The starting design is an 84-residue minibinder that lays its second and third helices against the HTH-type transcriptional regulator SarZ from Lactobacillaceae.

Target sequence: MGVDMEKLTGVDSKVCFAIYNANKKFNRFYQNALSSYDLTYPQYIVMVVLWQYAPMTVRELGSHVDLDSGTLTPLLKRLDKKGWITKERSKKDERVVNIGVTDQAKKLEDDICTHVDTCFDILGMSKTQIADSVEVIDNILDKLDKVDTKKIKDAK

Starting binder: MTAEELADKYKAEKEEYLRSNPPPLTPEERAQALRDLLAAMAENMAVWGKYEAAEDDEEAASYLREYEVLDARNDLLYAQYESQ

The two are predicted to dock like this:
């Protein structure tokens, strides 16, 4: 039942390593770009969603950012402590928490998003290169989403 | 040793490894290097997840420092695995 380690060394593993390395380089890139605003990249992604769609429930937010509650809950706690978001429990259903954006954070949206776009421009990617890259990555994600775990366990 | 010093040690180790122009790995050595690299990648991702889930700035800074050390180590392991 073990994985044949020699089969993991071909051209197939190059895609996995490329995605891994791209991800870590983007993590560092955004961490550097966002440092002057005291935001991490996941916090920025949450704020981008909230700037567009707030108010929203924690559950709705989790669906947009594809983060589990073990990551999302402490992330929201930090954003709340730093004055970026508001949390309000529903009067009708105490189990429902509505997330909003503070006035301070609303005023910063244009500055932060413009700054991040300006930093991204340093990469020198054309609009076409960006669109092509997203399409390739989306196709890979779609194929991974369709993987049947049973077929992986039974593969020889 | 501080996190920065340890990361610098791994970076220096990587540079020395590449400078030494090492011979290609045997198939057995390559398989072991791949296992080591995959384990290191998993550890890096787990620490990054802890950074993302950190509850305060000092906890986040601590995990980020840890991540930077492991990232430098992973770069060394990748160089060793990719050696031709």
């Amino acid at each position: 039942m073990g994985v044949d380690m020699e089969k993991l060394t071909g051209v197939d593993s190059k895609v996995c390593f490329a995605i891994y390395n791209a991800n870590k380089k983007f993590n560092r890139f955004y961490q550097n770009a966002l440092s002057s605003y005291d935001l991490t990249y996941p916090q920025y992604i949450v704020m981008v969603v909230l700037w567009q769609y707030a108010p929203m429930t924690v559950r709705e937010l989790g669906s947009h950012v594809d983060l589990d509650s073990g990551t999302l809950t402490p992330l929201l706690k930090r954003l709340d402590k730093k004055g970026w978001i508001t949390k309000e429990r529903s009067k009708k259903d105490e189990r429902v928490v509505n997330i909003g954006v503070t006035d301070q954070a609303k005023k910063l949206e244009d500055d932060i998003c413009t700054h991040v776009d300006t930093c991204f421009d340093i990469l020198g990617m054309s609009k076409t290169q960006i669109a092509d890259s997203v399409e390739v990555i989306d196709n890979i994600l779609d194929k991974l989403d369709k993987v049947d775990t049973k077929k992986i366990k039974d593969a020889k | 040793m501080t996190a920065e010093e340890l990361a610098d040690k791994y970076k220096a180790e990587k540079e020395e490894y590449l400078r030494s122009n090492p011979p290609p790995l045997t198939p057995e050595e390559r398989a072991q290097a791949l296992r080591d690299l995959l384990a290191a990648m998993a550890e890096n991702m787990a620490v990054w997840g802890k950074y993302e889930a950190a509850e305060d700035d000092e906890e986040a800074a601590s995990y980020l420092r840890e991540y930077e050390v492991l990232d430098a180590r992973n770069d060394l392991l990748y160089a060793q695995y990719e050696s031709q």

All structures and binding outcomes here are computed, not measured. The binder's Leu37, Met41, Tyr78 and Tyr81 gather around target Phe17, while its Met41, Asn44 and Met45 meet target Tyr20. On helix 3, Glu68, Asp71 and Asp75 face the target's basic Lys24 and Arg28. Near the end of helix 2, Tyr51 and Glu52 rest on target Thr40 and Pro42.

The E55Q substitution is predicted to be neutral for affinity. This binder loop residue gives up a salt bridge to target Lys77 and settles against target Pro74, so the charge pair appears dispensable. The starting design remains the running best.

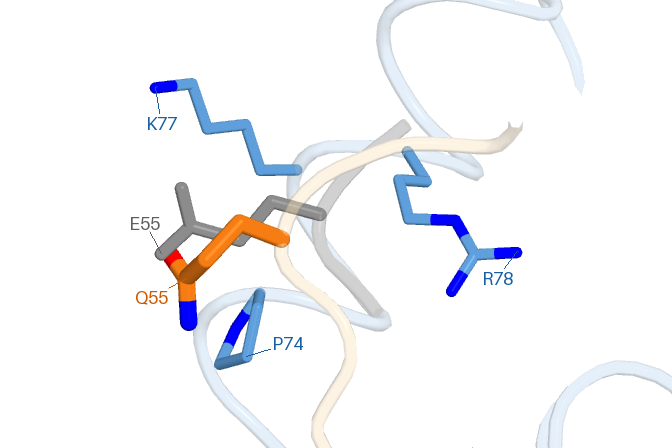
E55Q near target Pro74, Lys77 and Arg78, with the old side chain gray, the new one orange and target residues blue. Each close-up shows one of several predicted models, with close polar atoms joined by dashes; the text counts only contacts that most of the models share.

Variant L38F shows no change in computed affinity. Leu38 on helix 2 only grazes target Phe17, and the larger phenylalanine finds no lasting contact. Leucine stays.

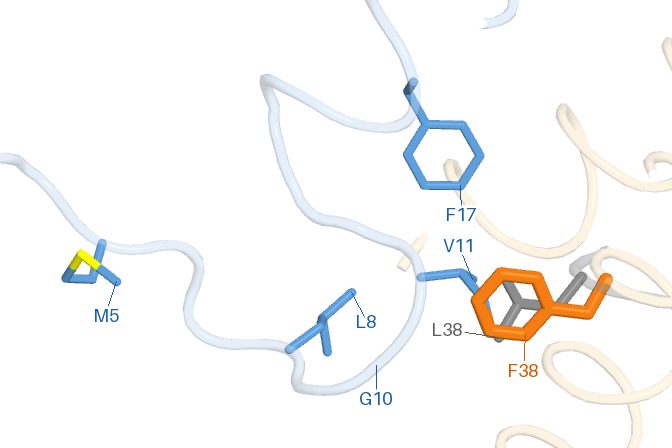
L38F with target Met5, Leu8, Gly10, Val11 and Phe17.

The modeled complex suggests that N44H tightens binding. Histidine preserves this helix 2 position's hydrogen bond to target Tyr20 and also lies against target Lys24, so the benefit plausibly comes from a ring that can both bond and pack. Elsewhere, binder Leu64 meets target Gln31 and binder Tyr67 hydrogen-bonds to target Asn27, while the binder's Glu55 loses its salt bridge. N44H is carried forward.

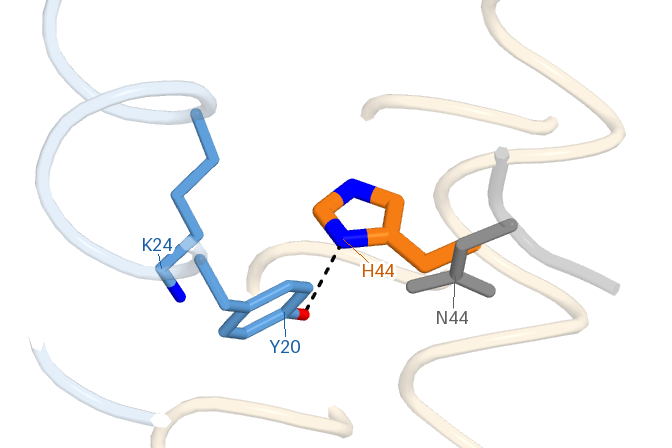
N44H beside target Tyr20 and Lys24.

The N74F change decreases the binder's predicted affinity and is dropped. In the running best, Asn74 on helix 3 hydrogen-bonds to target Tyr20. Phenylalanine instead packs against target Tyr20 and Lys24, and binder Tyr81 leaves target Phe17. The added contacts apparently cannot repay those losses.

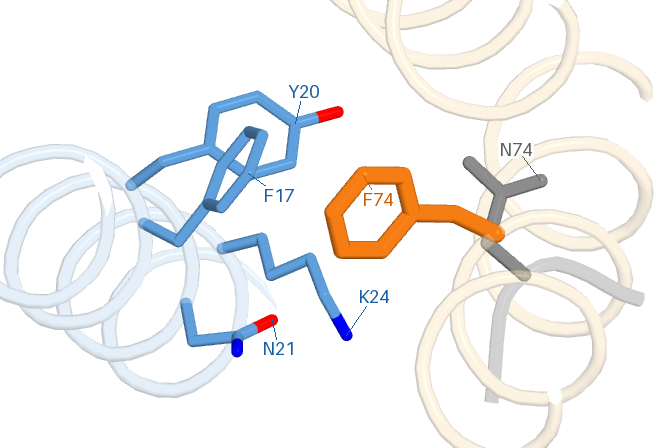
N74F among target Phe17, Tyr20, Asn21 and Lys24.

The D71E variant's modeled affinity stays about level with the running best. Asp71 on helix 3 forms salt bridges with target Lys24 and Arg28. The longer glutamate keeps the arginine bridge and packs against the lysine, seemingly an even trade. Aspartate is retained.

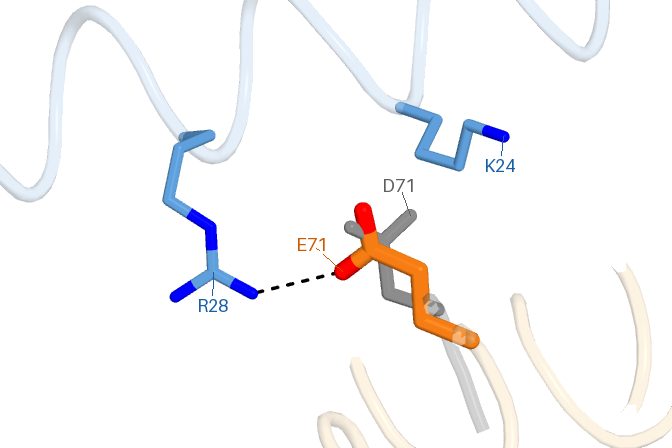
D71E facing target Lys24 and Arg28.

The N74K substitution sharply reduces predicted affinity and is discarded. The complex cannot be modeled reliably, so the new contacts are unknown. Lysine may disrupt the hydrogen bond to target Tyr20 and bring positive charge too near target Lys24, but that is inference from chemistry alone.

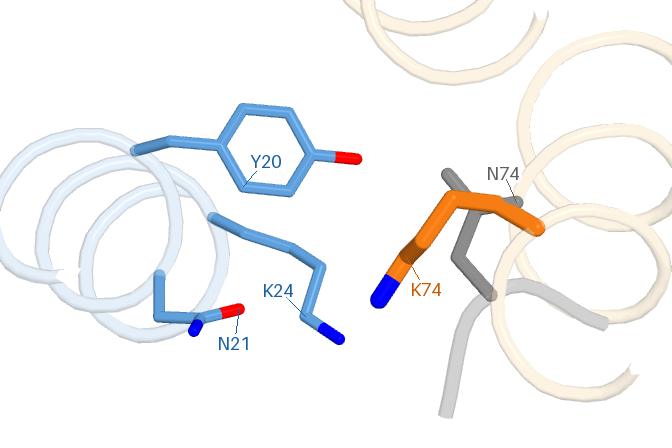
N74K with target Tyr20, Asn21 and Lys24.

Variant L37H shows a loss in computed affinity, so leucine stays. Both side chains reach target Phe17 from helix 2, but with histidine, binder Met41 loses its contact with that ring, even as binder His44 gains packing against target Tyr20. A polar side chain probably suits this hydrophobic cluster poorly.

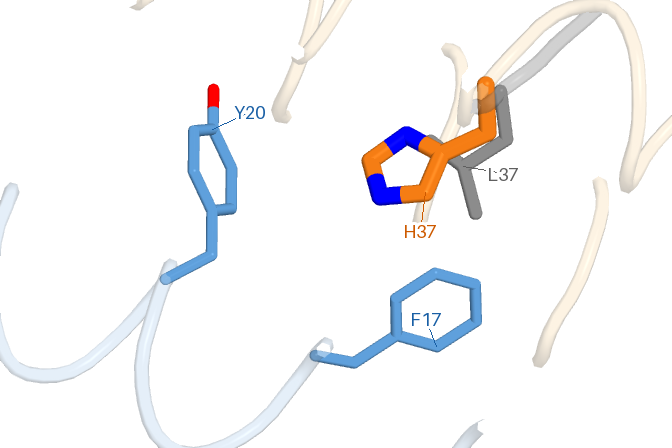
L37H near target Phe17 and Tyr20.

Modeling suggests that E68R does not change binding, and it is not kept. Glu68 on helix 3 pairs with target Arg28, whereas arginine merely brushes target Gln31, which binder Leu64 no longer touches. Tolerance of this charge reversal implies that the salt bridge contributes little.

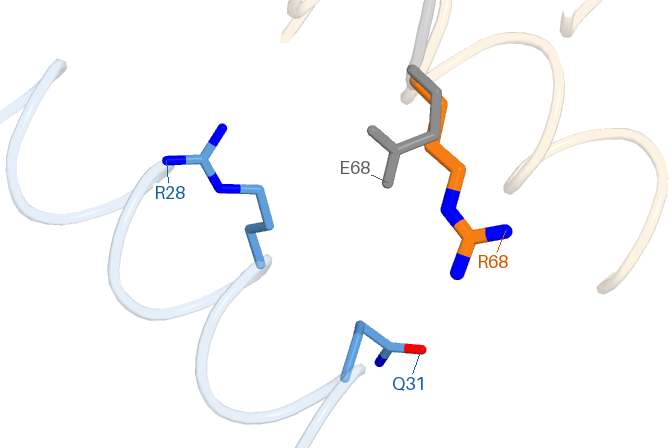
E68R beside target Arg28 and Gln31.

The E52M change increases the binder's predicted affinity. Glu52 touches only target Pro42, while methionine extends from helix 2 to target Leu67 and Thr71 as well. A flexible, uncharged side chain likely fits this largely nonpolar patch better than a carboxylate. Binder Trp48 also gains packing against target Gln31 and Pro42, and binder Tyr51 against target Gln31. The running best becomes N44H+E52M.

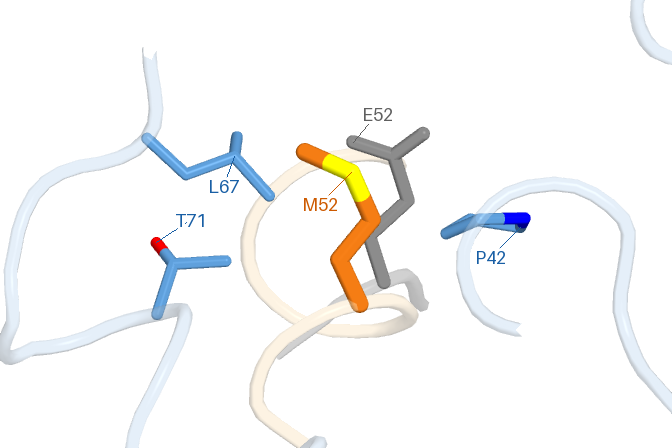
E52M with target Pro42, Leu67 and Thr71.

The N74L variant's affinity is expected to sink far below the running best. Leucine exchanges the hydrogen bond to target Tyr20 for packing against target Tyr20 and Lys24. Although some contacts form elsewhere, binder Trp48 loses target Gln31 and binder Tyr78 loses target Phe17. Asparagine stays, and its small, neutral amide looks hard to replace.

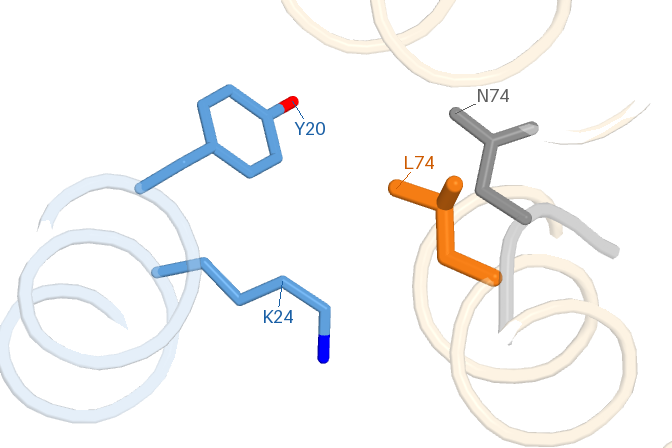
N74L next to target Tyr20 and Lys24.

The L34V substitution is neutral for predicted affinity and is not adopted. Either residue on helix 2 touches target Phe17, and with valine, binder Leu38 reaches that ring too. A smaller hydrophobic side chain seems sufficient.

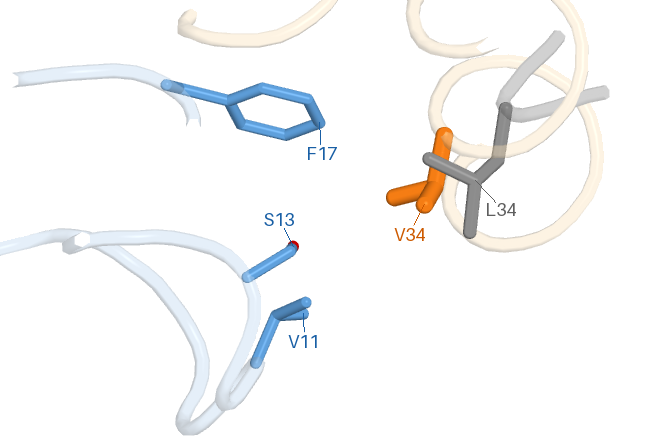
L34V near target Val11, Ser13 and Phe17.

Variant Y78F brings no change in computed affinity. Without its hydroxyl, this helix 3 ring keeps target Phe17 and adds target Tyr20 and Asn21. However, binder Leu37 loses its packing against target Phe17, as does binder Asp71 against target Lys24, perhaps canceling the gain. The running best is unchanged.

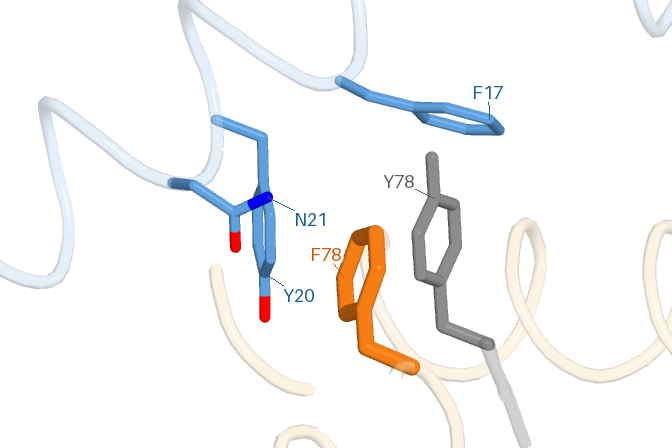
Y78F with target Phe17, Tyr20 and Asn21.

The modeled complex suggests that E68K loosens binding, and it is set aside. Binder Glu68 now only skims target Arg28, and lysine makes no stable contact. Charge repulsion is possible, but arginine is tolerated here in the earlier background, so the contacts do not fully explain the loss.

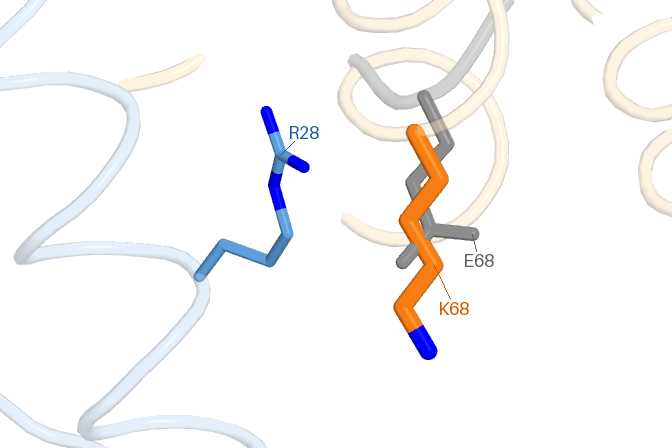
E68K opposite target Arg28.

The Y81W change does not alter the binder's predicted affinity. Both rings reach target Phe17 from helix 3. Binder Leu38 joins them in touching it once tryptophan is present, but the larger ring finds no new partner, and tyrosine stays.

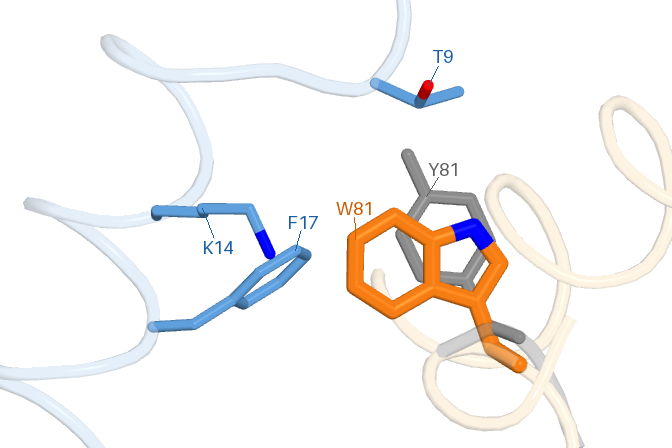
Y81W near target Thr9, Lys14 and Phe17.

The Y51H+E68F+Y78F variant's modeled affinity rises above the running best. On helix 2, His51 gives up tyrosine's hydrogen bond and packing with target Gln31, keeps target Thr40 and adds target Pro42. On helix 3, Phe68 lies against target Arg28 and Gln31, whose long side chains offer surface for a ring, and Phe78 again spans target Phe17, Tyr20 and Asn21. Target Arg78 trades its salt bridge with binder Asp57 for backbone hydrogen bonds involving binder Met52 and Ala54. Y78F alone is neutral, which points to the other changes or the combination, without singling one out. All three are carried forward.

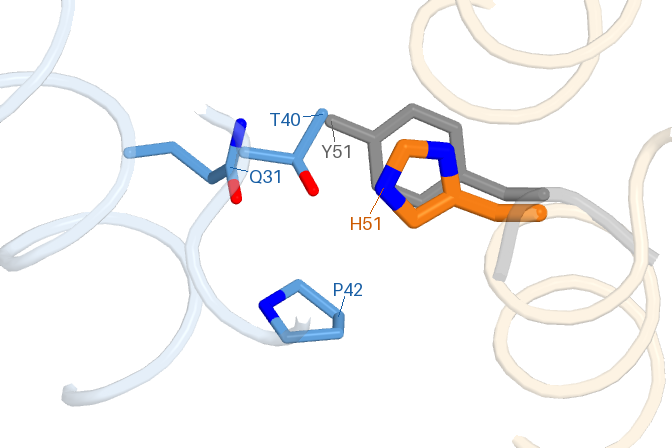
Y51H with target Gln31, Thr40 and Pro42.

The R30F+L64M+F68H substitutions greatly reduce predicted affinity and are not kept. Phe30 on helix 2 touches target Thr9, where arginine has no steady partner, and Met64 on helix 3 maintains leucine's contact with target Gln31. Binder His68 keeps target Gln31 but loses target Arg28, and binder His51 slips off target Pro42. The lost packing may matter, though no single change can be blamed.

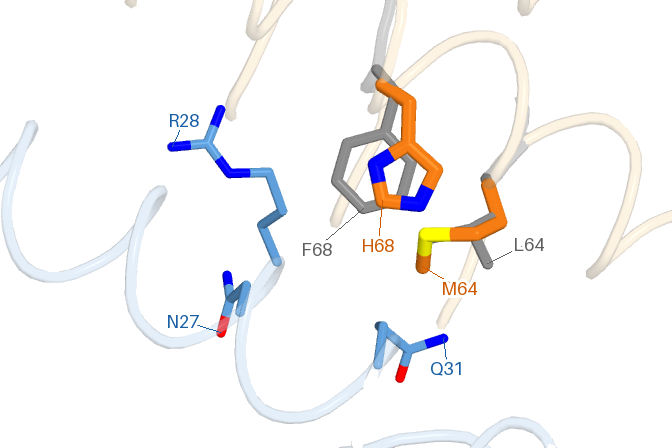
F68H and L64M beside target Asn27, Arg28 and Gln31.

The best design overall is N44H+Y51H+E52M+E68F+Y78F, which has a confidently modeled interface and is predicted to bind far better than the start.

Final binder: MTAEELADKYKAEKEEYLRSNPPPLTPEERAQALRDLLAAMAEHMAVWGKHMAAEDDEEAASYLREYFVLDARNDLLFAQYESQ

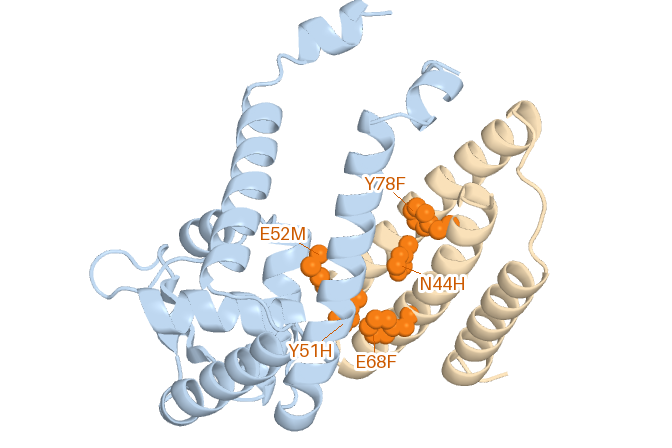
The final complex, with the target pale blue, the binder pale orange and side chains that differ from the start as orange spheres.

The predictions favor a hydrophobic cluster around target Phe17, supplied by binder positions 34, 37, 41, 78 and 81. Conservative changes at 34, 78 and 81 are tolerated, while extra bulk at 38 or 81 adds nothing. Target Tyr20 is best served by hydrogen-bonding partners, the binder's His44 and Asn74, with acidic residues at 71 and 75 facing target Lys24 and Arg28.

Farther along, the models favor methionine at binder position 52 against target Pro42, Leu67 and Thr71, with binder Trp48 packed nearby, and they favor the binder's His51, Phe68 and Phe78 as a set. The binder changes they argue against are histidine at 37, lysine at 68, the R30F+L64M+F68H combination and, most consistently, a hydrophobic or positively charged replacement for Asn74.